# A helical minibinder for a Nocardia barstar family protein

A loop tyrosine, flanked by another tyrosine and a row of helical aspartates, marks this site on a barstar family protein from Nocardia. Our binder has 71 residues. None of its versions has been made or assayed: structures and binding effects alike are predictions.

Target: MPESVPLARFLTRPGHTETDEPVAAKVNANAGAEVEGAPSRTGEPVLGAVTADAAEFSGVRYQAPSGYQVRELRGDRMRTVAGLFDEFAAALQFPYYFGANKDAFDDCLRDLDDFLGPAPGYVVVIRDADQVLAETPDERQWLGAALRECARFWSGQDVAFRVVLQGNPEGLPAVAVVL

Starting binder: SKFEEIIEKIEEVIRDFEDRLRELLEELRDVLEDDDDDSEKKIEKIKDKIEFAIHRAAFKLEKLFNELEAL

The target presents P95, Y96 and Y97 in a loop, and D103, A104, D107, C108, D111, D114 and F115 along the neighboring surface. The binder meets them mainly with helix 2, which holds every position discussed here from 49 onward. Each design is compared with the working design, the best so far.

## The face against target Y97

The first design combines F52W, H55R and F59M, and predicted binding is essentially unchanged. Binder F52 lies against target Y97, A104, D107 and C108; tryptophan keeps these, reaches F98 and hydrogen-bonds to D107. R55 rests on Y97 as histidine did, but M59 loses phenylalanine's contact with target F115. Gains and losses may cancel, and the starting sequence remains the working design.

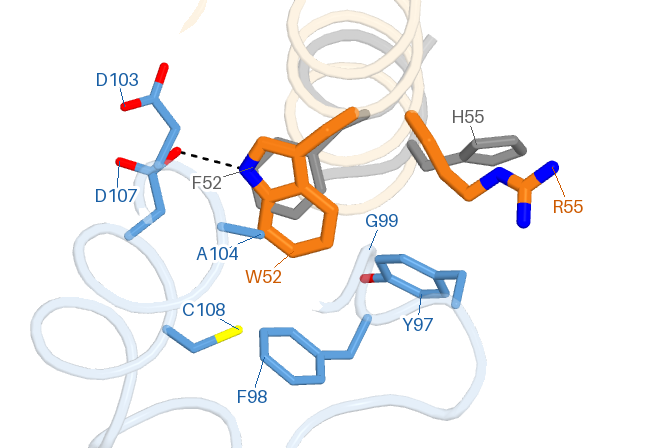
F52W and H55R near target Y97, F98 and D107, with old side chains gray, new ones orange and target residues blue. Only one of the repeated predictions is pictured each time, with dashes for its possible hydrogen bonds; the text follows the consensus of the predictions, so the two can differ.

R56Y underperforms badly in silico. Binder R56 lies against target Y97 and forms salt bridges with D107 and D111. With tyrosine, the model finds no reliable placement for the binder, plausibly because a neutral ring cannot balance those carboxylates.

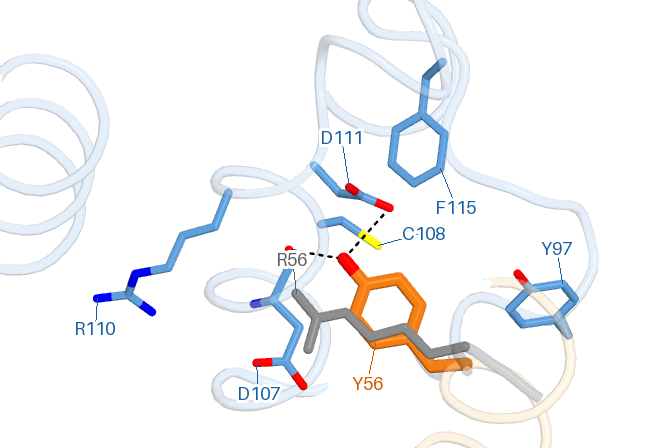
R56Y beside target Y97, D107 and D111.

With R56F, predicted binding is also much weaker. Phenylalanine offers the aspartates neither charge nor a hydrogen bond, and the binding geometry is again uncertain.

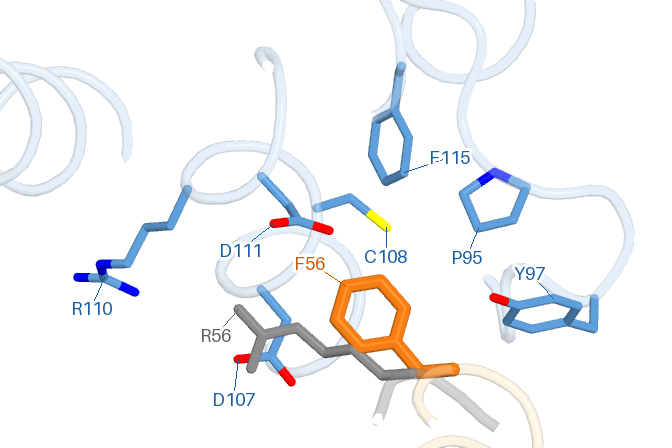
R56F among target Y97, D107, D111 and F115.

## The acidic edge and the loop

R15Y with K60A is less likely to bind, by the model. Binder R15, on helix 1, has no lasting target contact, whereas K60 pairs with target D111 and D114. Alanine cannot form those salt bridges, making it the likelier cause, but the complex is poorly defined and neither mutation is tested alone.

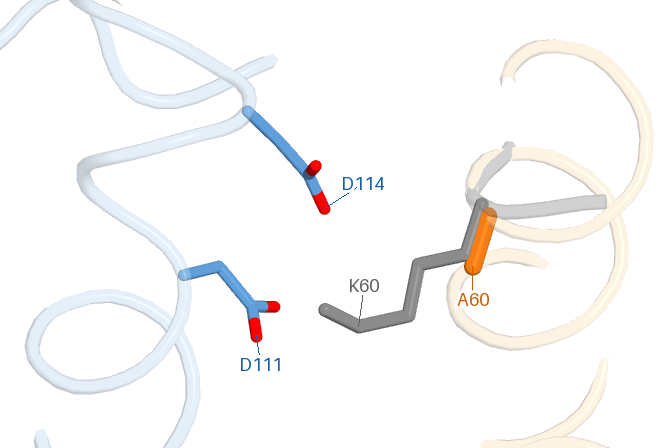
K60A opposite target D111 and D114.

R20H with F59W outperforms the working design in silico. Where binder F59 touches target Y97 and F115, the larger tryptophan also covers P95, Y96 and D114. On helix 1, position 20 trades a salt bridge with target D103 for a glancing contact with D107, and binder R56 loses its own bridge to D107. Broader packing by W59 may outweigh these losses, though its effect is not isolated. Both mutations enter the working design.

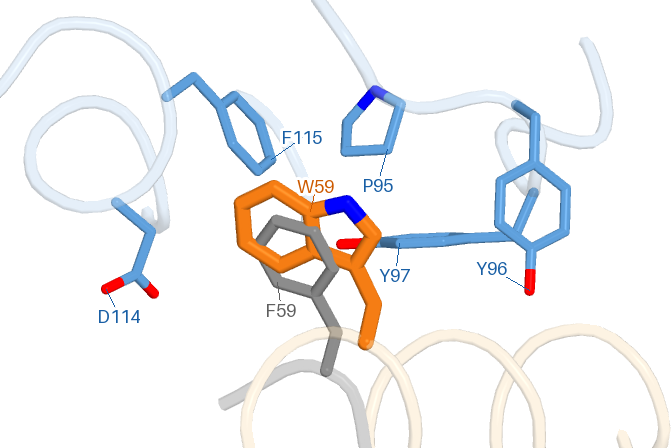
F59W with target P95, Y96, Y97, D114 and F115.

## The middle of helix 2

Pairing F52V with R56Y makes predicted binding far weaker. Valine offers less surface than the ring lying on target Y97 and A104, and tyrosine removes the charge facing D111. No dependable complex emerges. R56Y alone was already costly, so this says little about valine.

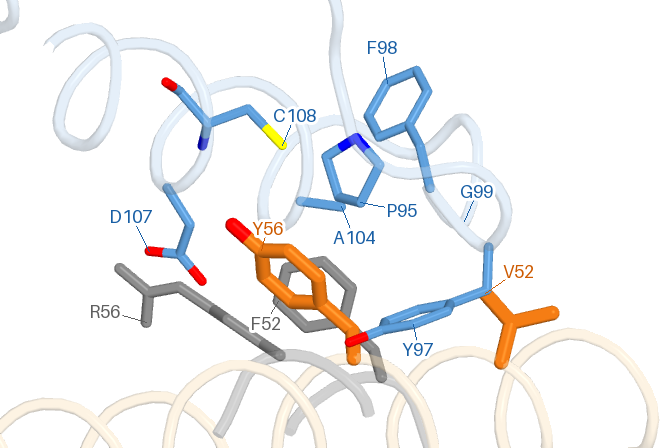
R56Y and F52V near target Y97, A104 and D107.

R56G is much less likely to bind, by the model. Glycine gives up both the packing on target Y97 and the D111 salt bridge, and tends to destabilize helices. The binder's position is unresolved, suggesting that ring bulk alone does not explain the earlier losses.

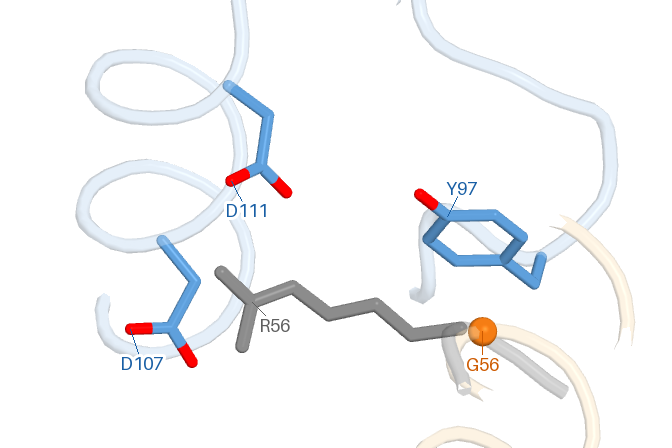
R56G overlaid on the earlier design's pose, with target Y97, D107 and D111.

Together, R56F and K60L underperform by a wide margin in silico. Both original side chains pair with target D111, and K60 also with D114. Their hydrophobic replacements cannot, which probably explains the lack of a convincing complex.

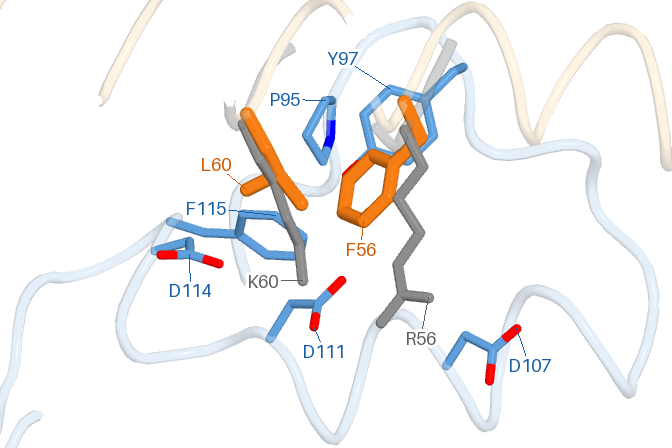
R56F and K60L overlaid on the earlier design's pose, near target Y97, D111 and D114.

For H55V, R56I and W59R, predicted binding is far weaker. Valine cannot make the hydrogen bond that binder H55 now forms with target Y96, isoleucine removes the charge at 56, and arginine replaces the broad ring on the loop. The model cannot settle on an arrangement, and the individual costs are inseparable.

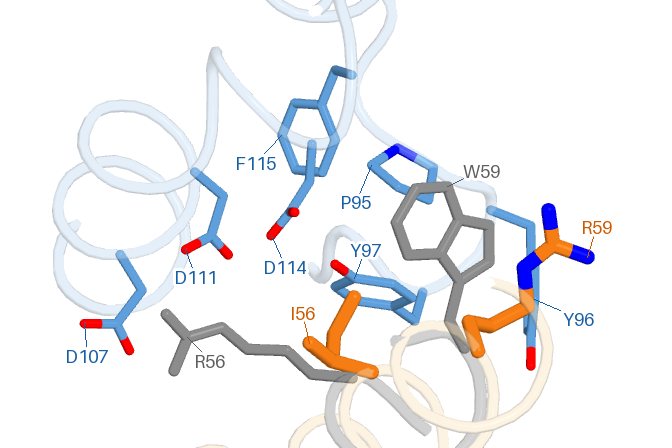
W59R and R56I overlaid on the earlier design's pose, near target Y96, Y97, D111 and F115.

R56F alone, now in the H20/W59 background, again underperforms heavily in silico. The interface is ill-defined, so tryptophan's wider packing apparently cannot compensate for losing the salt bridge to target D111.

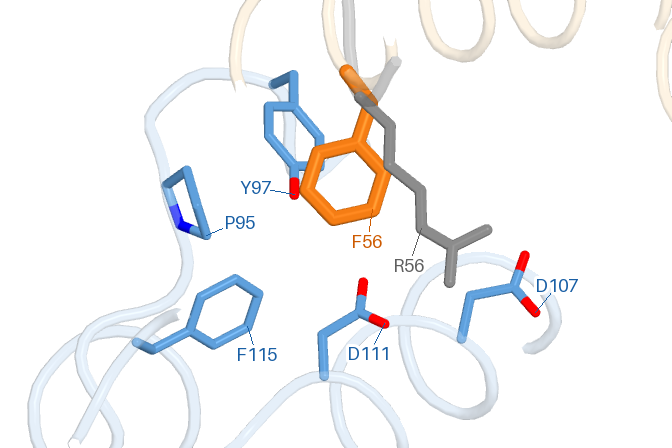
R56F overlaid on the earlier design's pose, beside target Y97, D107 and D111.

## The aspartates and their neighbors

H20Y, K49Y and H55T give a design that is less likely to bind, by the model. Y20 hydrogen-bonds to target D107, which histidine only grazes. Y49 replaces lysine's salt bridge to D103 with packing and a hydrogen bond. T55 still touches Y96 and Y97 but loses the hydrogen bond to Y96. The new contacts may be worth less than those surrendered.

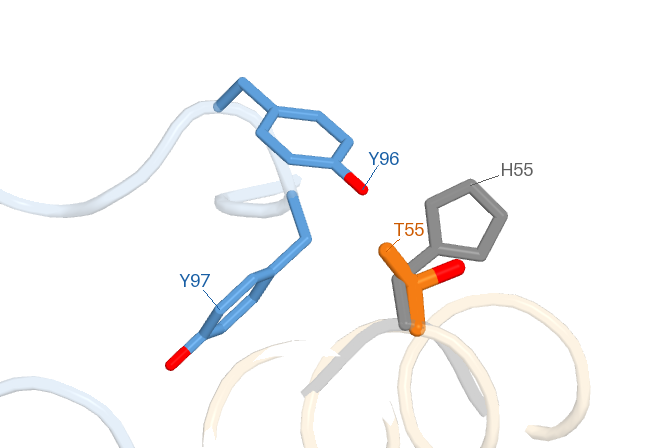
H55T against target Y96 and Y97.

K49R, F52D and R56L together leave predicted binding much weaker, with no trustworthy placement. Arginine preserves the charge facing target D103, but aspartate puts a negative charge where a ring lay against D107, and leucine cannot pair with D111. Repulsion and lost attraction could both contribute.

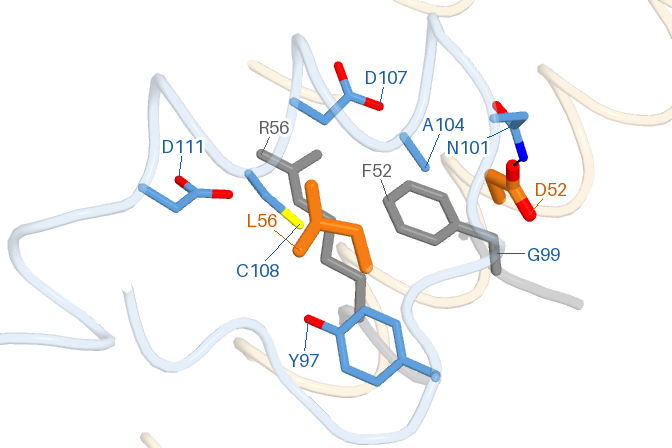
F52D and R56L near target Y97, A104, D107 and D111.

R56K outperforms the working design in silico and is carried forward. Lysine keeps the packing on target Y97 and bridges both D107 and D111, where arginine in this background bridges only D111. Binder H55 loses its hydrogen bond to Y96. The compact ammonium group may fit between the carboxylates better than arginine's flat guanidinium.

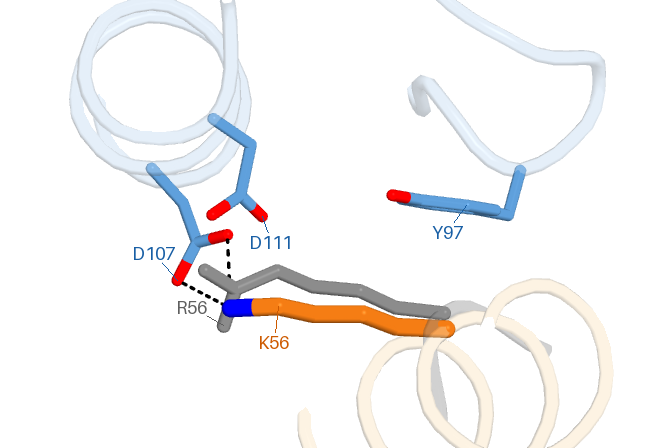
R56K with target Y97, D107 and D111.

K56Y makes the binder far less likely to bind, by the model. Tyrosine cannot supply the salt bridges to target D107 and D111, and the complex becomes uncertain, consistent with a need for positive charge here.

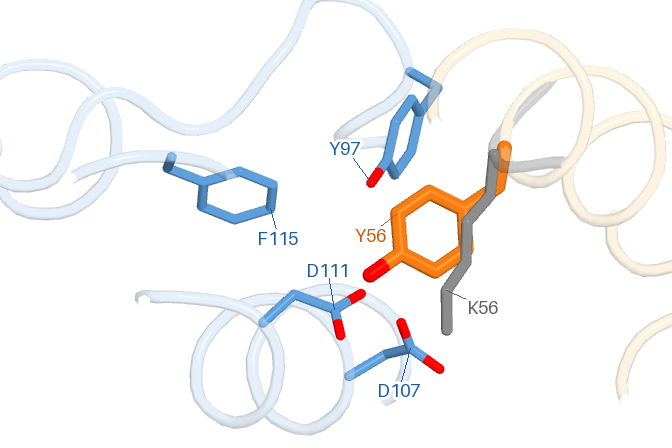
K56Y overlaid on the earlier design's pose, near target Y97, D107 and D111.

With H20R, L24N and F52Y, predicted binding is stronger, and all three are kept. Binder H20 by now has no persistent target contact, while the restored arginine forms a salt bridge with D107. Y52 retains phenylalanine's packing on Y97, A104 and D107 and adds a hydrogen bond to D107. Position 24, on helix 1, has no stable contact before or after. The new interactions with D107 plausibly explain the gain, but no mutation can take sole credit.

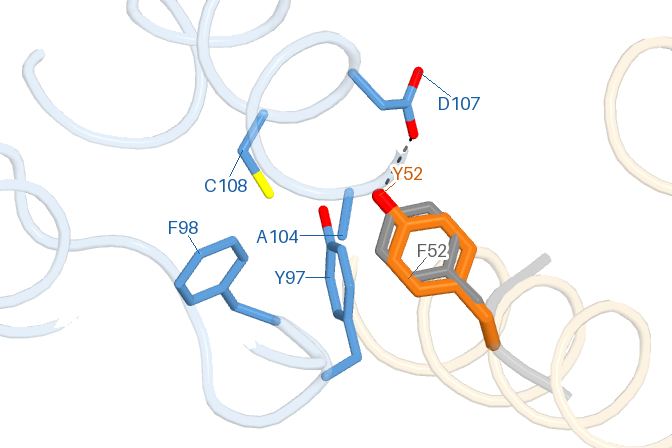
F52Y with target Y97, A104 and D107.

## The whole interface

This design is the best overall. It carries L24N, F52Y, R56K and F59W, far outperforms the starting binder in silico, and has a confidently modelled interface.

Final binder: SKFEEIIEKIEEVIRDFEDRLRENLEELRDVLEDDDDDSEKKIEKIKDKIEYAIHKAAWKLEKLFNELEAL

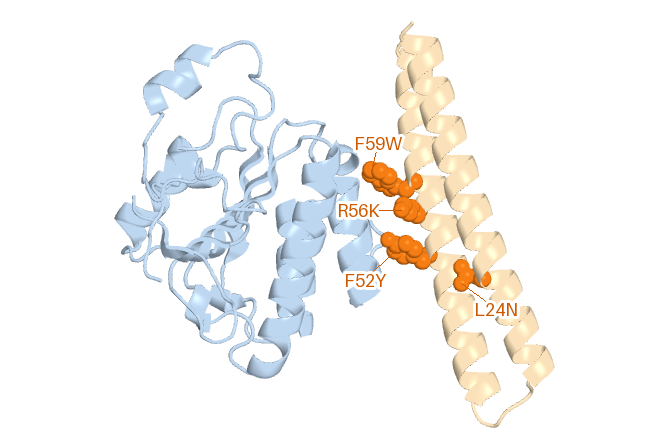
The final complex, with the target pale blue, the binder pale orange and side chains that differ from the start as orange spheres.

The predictions favor rings against the target's loop and positive charges along its aspartates. Binder position 56 gives the clearest lesson: lysine or arginine, preferably lysine in the background compared, facing target D107 and D111. Every design with an uncharged residue there is predicted to bind far more weakly.

Less direct evidence supports tryptophan at 59, spanning the loop and F115; tyrosine at 52, packing on Y97 and hydrogen-bonding to D107; and histidine at 55, against Y96 and Y97. Binder R20, K60 and K63 complete the charge pairing across target D107, D111 and D114. The predictions argue against trading the charges at 56 and 60 for neutral side chains and, more tentatively, against a small or acidic residue at 52.